# Design review: a minibinder for a Rhodobacterales putative signal peptide protein

A lone arginine stands out at this site on a putative signal peptide protein from Rhodobacterales. It puts a positive charge beside largely hydrophobic strands, while a nearby loop offers backbone hydrogen bonds.

Target sequence: MIRAFILTLLFAAPAAANPIADVICDDTPRMKTKLERQLRAEKQSIGLRGPEQVVEVWTDERGDWTMVITYASGKSCIVAMGEAWTDLPRKDPA

Starting binder, 66 residues: EEVIEVDVVFPDDVDEVFAEFEDDNGNTVYATFRADENGITVISAYALTPDGEFEPEPEEFRVRRA

The two are predicted to dock like this:
């Protein structure tokens, strides 16, 4: 279950305008610190997505997970979060 | 046929972000947006209401780059 905190600060602006989405991106070193210290996560898996992006899965001890894309430019963004990350055994070819 | 309108900031050189915002009905919406030369695509979304969760279709979104 994603724990969402709806803060009134998101709605401080007087509104005839669209809401501005609250996105989670940072310089890669700061994101790493956030994931390790605030979420108590460690990098569990990575994959390449094209030549300039690394997809990372970070997990804590309970299996709560955060999926991050790290860009060659030095930015990292959260793109999904969830619970109970589970590695499945690979099937034999046959 | 409700349209969910939202403005999204993409940092320089970033083309995919996970975002949280509140829609006009007070529902909390979580969505992943991807930007390319054709505009912004909703990759996934779900919303929380007092009654539970639902999954808005991508076509229900009107997304602009802020």
């Amino acid at each position: 279950m994603i724990r969402a905190f709806i803060l009134t600060l998101l709605f401080a602006a007087p509104a005839a305008a669209n809401p501005i989405a609250d996105v989670i991106c940072d310089d890669t070193p700061r994101m790493k610190t956030k994931l390790e210290r605030q979420l108590r996560a460690e990098k569990q898996s990575i994959g390449l997505r094209g030549p300039e992006q690394v997809v990372e899965v970070w997990t804590d001890e309970r299996g709560d997970w955060t999926m991050v894309i790290t860009y060659a430019s030095g930015k990292s963004c959260i793109v999904a979060m969830g619970e109970a990350w589970t590695d499945l055994p690979r099937k034999d070819p046959a | 046929e409700e349209v969910i309108e939202v403005d999204v900031v993409f940092p320089d050189d970033v083309d995919e972000v996970f975002a949280e915002f509140e829609d006009d009905n007070g529902n909390t919406v979580y969505a992943t947006f991807r930007a390319d030369e054709n505009g912004i695509t909703v990759i996934s979304a779900y919303a929380l209401t007092p009654d539970g969760e639902f999954e808005p279709e991508p076509e229900e979104f009107r997304v602009r780059r802020a």

The binder's first strand runs along target Asn18 to Ala21. Its second strand makes backbone hydrogen bonds with target Asp22 and Ile78, and binder Asp15 and Glu16 form salt bridges with the target's arginine, Arg49. All structures and binding changes here are computed, and none is confirmed by measurement. Each mutant edits the template, meaning the best binder so far.

## The first and second strands

E16F with F21M appears detrimental to predicted binding. In the template, binder Glu16 pairs with target Arg49 and lies against Ile69 and Val79, while binder Phe21 rests on target Pro19 and Ala21. The mutant cannot be placed reliably. Losing the charge pair is a plausible cost, but the two edits are not separated.

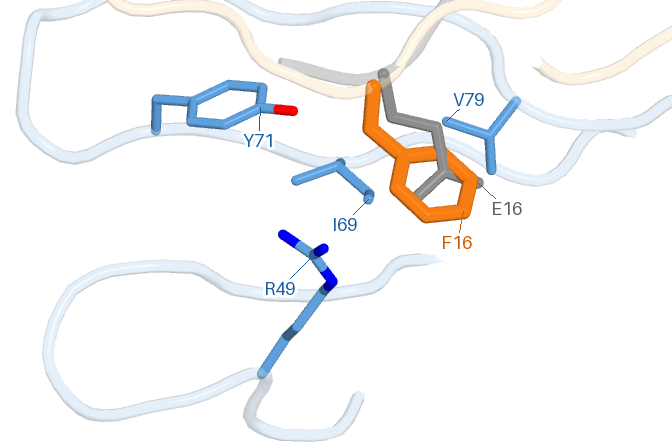
E16F beside target Arg49, Ile69, Tyr71 and Val79, with the old side chain gray, the new one orange and target residues blue. The close-ups each come from a single predicted structure, whose polar contacts are dashed; the description keeps to bonds found in a majority of the models.

Here's what E5M does to this binder: it leaves predicted affinity about the same. Binder Glu5, in the first strand, only grazes target Asn18 and Pro19. Methionine settles against that asparagine without evident benefit, so the template stays.

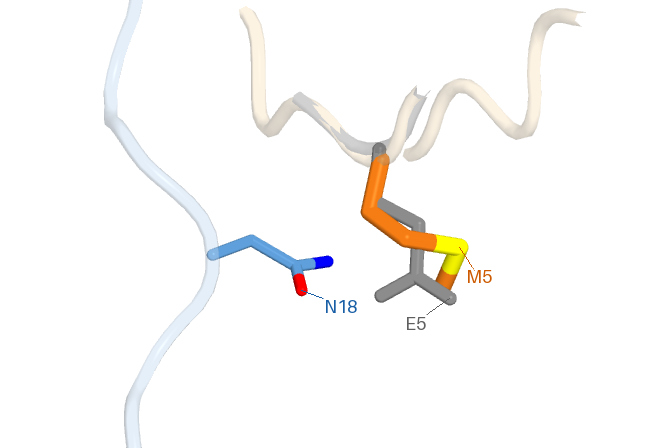
E5M beside target Asn18.

The A19G mutant, built from the template, is predicted to be by far the stronger binder. Alanine and glycine at this second-strand position both sit at the fringe of target Ala21, Asp22 and Val23, so contacts do not explain the gain. Removing the methyl group may let the strand fit more comfortably. A19G is carried forward.

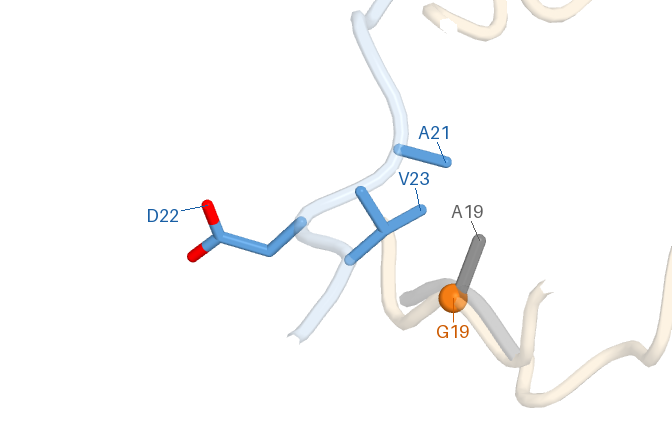
A19G near target Ala21, Asp22 and Val23.

## Around target Arg49 and Tyr71

The mutant with V6L and D15Y is expected to bind much worse. Binder Val6 normally touches target Ala21, and binder Asp15 forms a salt bridge with target Arg49 and hydrogen bonds with Tyr71. No dependable complex emerges for the mutant. The lost charge or the added bulk at either position could be responsible.

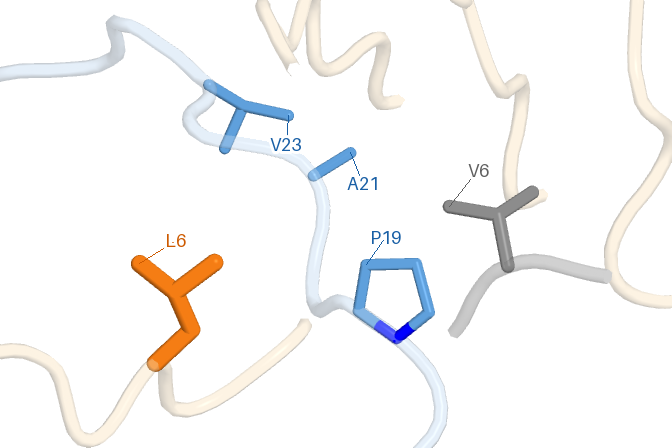
V6L near target Pro19, Ala21 and Val23, with the mutant laid onto the earlier design's pose.

Per the prediction, E16Y with G19L compromises binding severely. Tyrosine removes the binder's Glu16 charge opposite target Arg49, and leucine adds bulk where even alanine is disfavored. Both explanations are inferences, since the mutant's placement is uncertain.

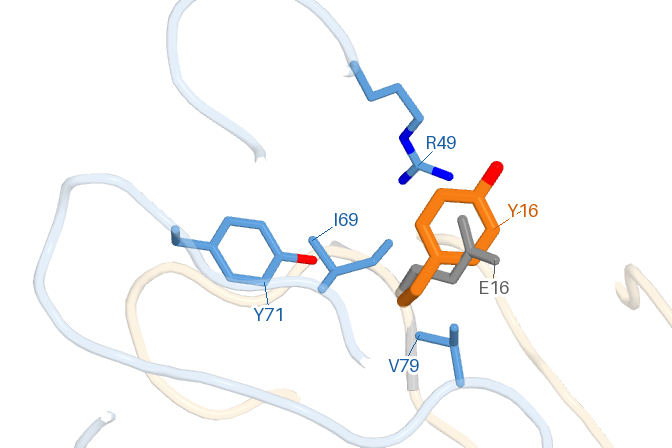
E16Y near target Arg49, Ile69, Tyr71 and Val79, with the mutant laid onto the earlier design's pose.

## Along the target loop

If we introduce V9P and F21W, we see tighter modelled binding, and this mutant becomes the template. Binder Val9 scarcely reaches target Val23, whereas proline rests against it and may stiffen the binder's loop. Binder Trp21 keeps phenylalanine's contacts with target Pro19 and Ala21 using a larger ring. Either edit could supply the gain.

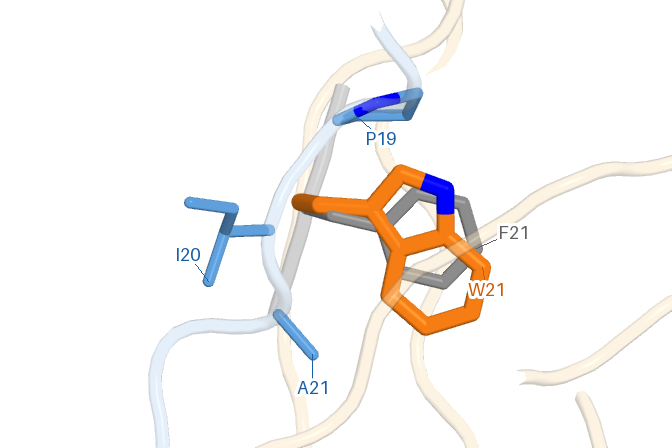
F21W beside target Pro19, Ile20 and Ala21.

G19L with E20Q appears highly detrimental to predicted binding. In the template, binder Gly19 skims target Ala21 to Val23, and binder Glu20 shares a backbone hydrogen bond with target Asp22. Like the earlier mutant containing G19L, this one has no reliable bound structure. That suggests crowding by leucine, although it is never tested alone.

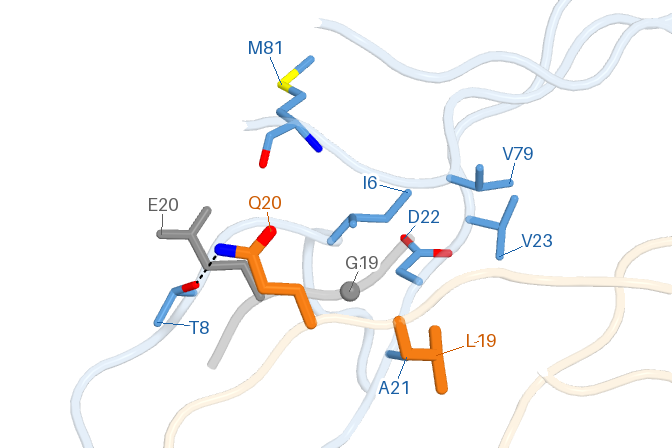
G19L and E20Q, with target residues including Ala21, Asp22, Val23, Val79 and Met81.

## The binder's outer loops and the target's hydrophobic strand

Here's what E57Y does to this binder: it lowers predicted affinity sharply. Neither side chain at this loop position holds a steady target contact. Elsewhere, binder Val6 shifts from target Ala21 to Pro19, and target Asn18 trades packing with binder Asp7 for a hydrogen bond with binder Glu5. How the edit causes this is unclear.

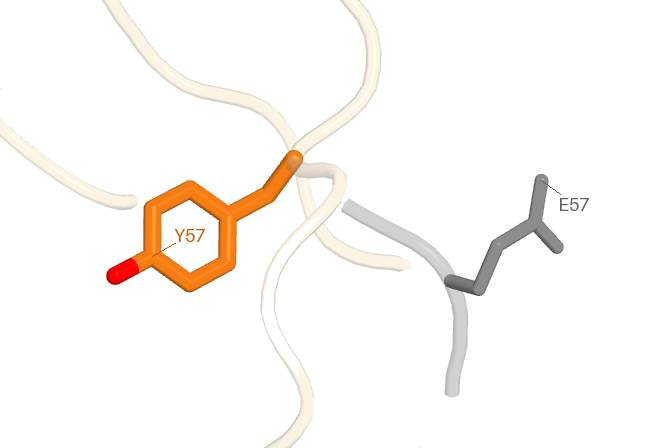
E57Y, with the old binder laid onto the new pose and no target residue close enough to draw.

Built from the template, the mutant with F18L and E20R is computed to be the stronger binder. Binder Phe18 leans on target Val79, while leucine contacts the whole stretch from Ile78 to Met81. Binder Arg20 replaces a negative charge near target Asp22 and forms a salt bridge with it. Both positions keep their backbone hydrogen bonds, and binder Ile4 and Pro9 gain contacts with target Pro19 and Ala21, respectively. Fit and charge may both contribute, and both edits are kept.

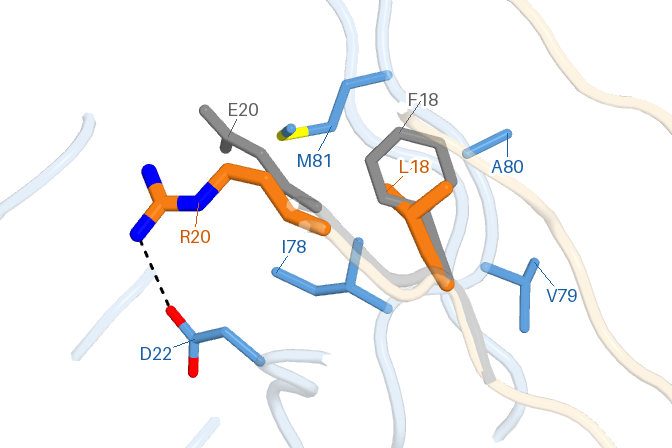
F18L and E20R beside target Asp22 and Ile78 to Met81.

The E2I mutant is expected to bind much worse. Binder position 2 has no lasting target contact before or after. The first strand nevertheless rearranges: binder Val3 and Glu5 engage target Asn18, binder Val6 leaves target Ala21, and binder Asp7 loses its backbone hydrogen bonds to target Pro19 and Ala21. That lost pairing may explain the drop.

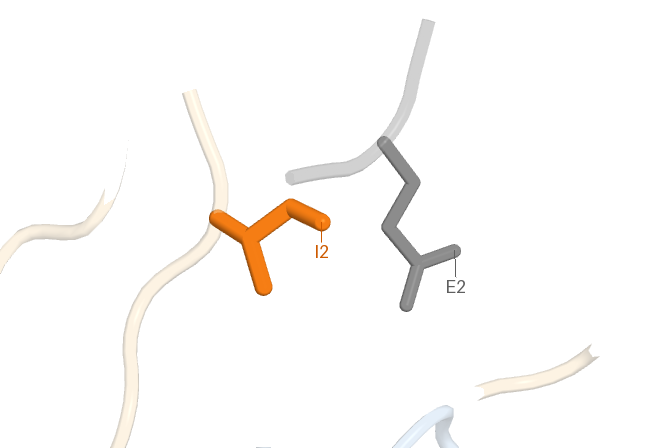
E2I, with the old binder laid onto the new pose and no target residue close enough to draw.

Per the prediction, E5Q with L18F compromises binding severely. Binder Gln5 lies against target Asn18, which glutamate only brushes, and binder Phe18 reaches the same target residues as leucine, Ile78 to Met81. The contacts leave the loss unexplained, though leucine may fit this surface better than a rigid ring.

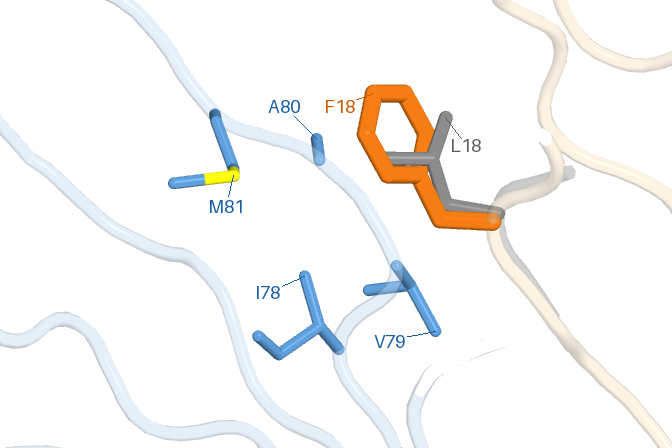
L18F beside target Ile78, Val79, Ala80 and Met81.

If we introduce E57Y into the current template, we see looser modelled binding. The position still has no stable target partner, but binder Ile4 loses target Pro19, and binder Val6 and Pro9 lose target Ala21. The effect again seems indirect.

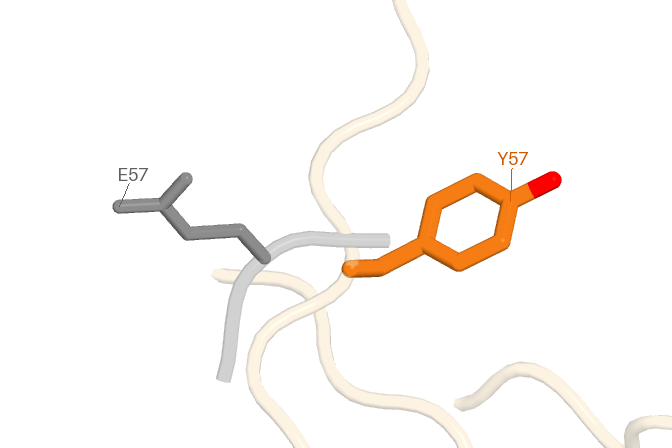
E57Y, with no target residue close enough to draw.

## Across the paired strands and their flanking loops

The mutant with E5S, D7E, E16Y and L18F, built from the template, is predicted to be by far the weaker binder. Binder Ser5 remains peripheral, Glu7 keeps its backbone pairing and adds contact with target Asn18, and binder Phe18 retains leucine's partners. Binder Tyr16 lies against target Arg49 but cannot form glutamate's salt bridge, although binder Asp15 regains its own. E16Y and L18F are plausible causes, as each appears in another weakened mutant.

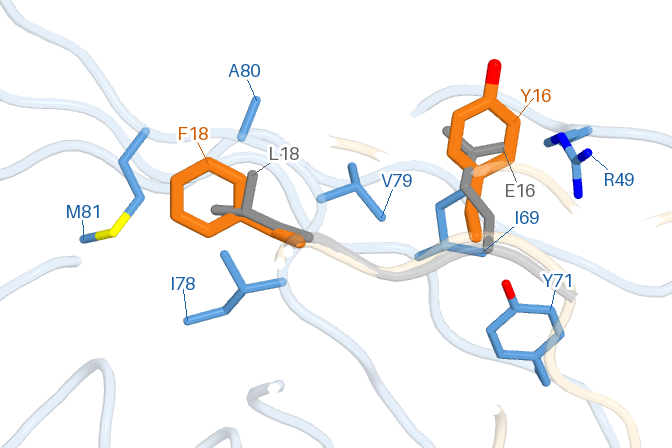
L18F and E16Y beside target Arg49, Ile69, Tyr71 and Ile78 to Met81.

Here's what P11L with R34L does to this binder: it lowers predicted affinity sharply. Binder Pro11 sits against target Cys25, which leucine hardly reaches, and binder Asp12 and Val14 lose their contacts with target Lys75. R34L removes a third-strand positive charge near target Arg49, but any relief of repulsion is outweighed. Proline may hold the binder's loop in shape.

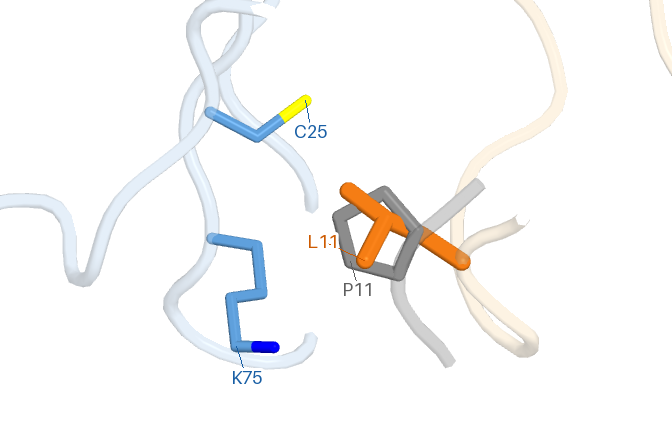
P11L near target Cys25 and Lys75.

The mutant with D7E, D13E, E22T and Y46V is expected to bind better and becomes the template. The longer binder Glu7 reaches target Asn18 while preserving the Ile20 contact and backbone pairing. The other edits are peripheral: binder Glu13 still skims target Tyr71 and Ser73, binder Thr22 now grazes target Pro19, and binder Val46 gives up tyrosine's faint contact with target Met81.

Elsewhere, binder Glu5 gains a hydrogen bond to target Asn18 and binder Val17 meets target Cys77, while binder Ile4 and Pro9 lose contacts along target Pro19 to Ala21. No single edit can take the credit.

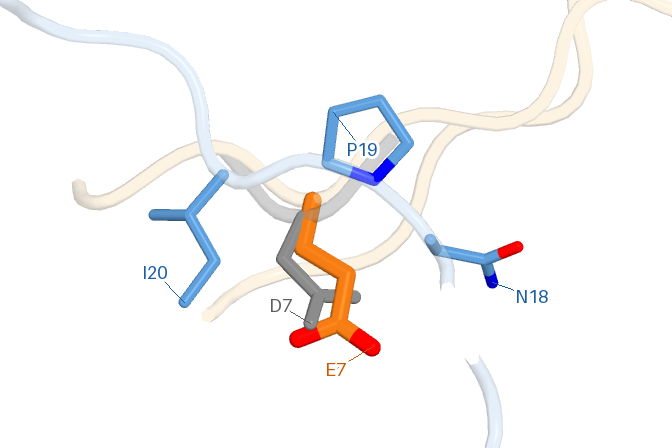
D7E beside target Asn18, Pro19 and Ile20.

Per the prediction, E5R with V8T compromises binding severely. Binder Glu5 hydrogen-bonds to target Asn18 in the template, and binder Val8 only approaches target Ala21 and Val23. Reversing a charge and adding a polar group may unsettle the first strand, but the mutant's structure on the target is too uncertain to tell.

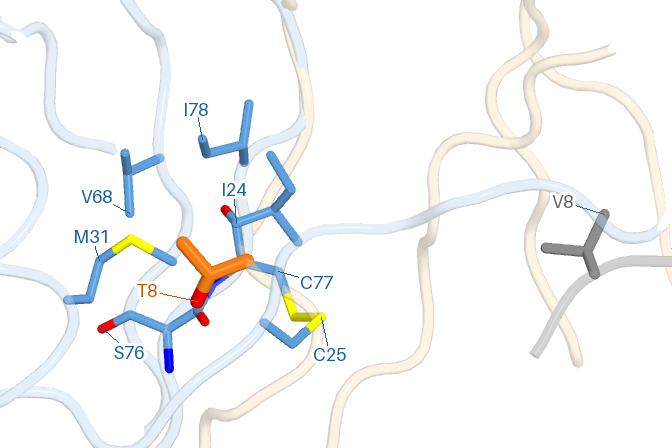
V8T with target residues including Ile24, Cys25, Cys77 and Ile78, the mutant laid onto the earlier design's pose.

## The whole interface

The best design carries D7E, V9P, D13E, F18L, A19G, E20R, F21W, E22T and Y46V. It is predicted to bind far better than the start, with a confidently modelled interface.

Final sequence: EEVIEVEVPFPDEVDEVLGRWTDDNGNTVYATFRADENGITVISAVALTPDGEFEPEPEEFRVRRA

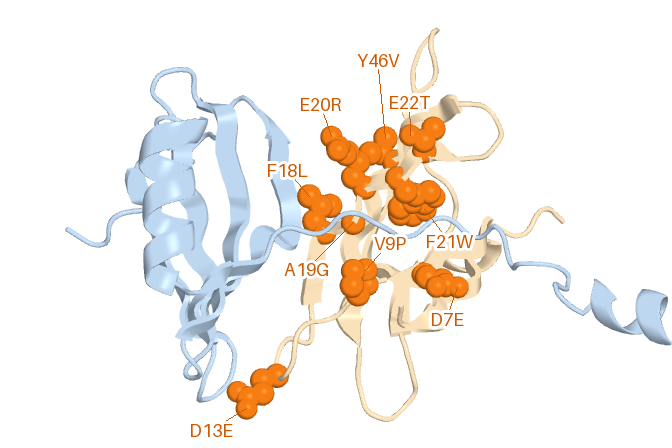
The final complex, with the target pale blue, the binder pale orange and side chains that differ from the start as orange spheres.

The predictions favor backbone pairing from binder position 7 to target Pro19 and Ala21, from 18 to target Ile78, and from 20 to target Asp22. Glycine at binder position 19 is the only gain traced to a single edit.

Evidence from combined edits favors acidic binder residues at 15 and 16 near target Arg49 and Tyr71, leucine at 18 on the hydrophobic strand, and arginine at 20 opposite target Asp22. It also supports an aromatic ring at binder position 21 over target Pro19, and binder prolines at 9 and 11 against target Val23 and Cys25.

In the binder, the predictions argue against bulk at 19, aromatic replacements for the acids at 15 and 16, and edits that disturb the first strand's pairing. Positions outside the interface also need care, since E2I and E57Y each weaken predicted binding without steadily touching the target.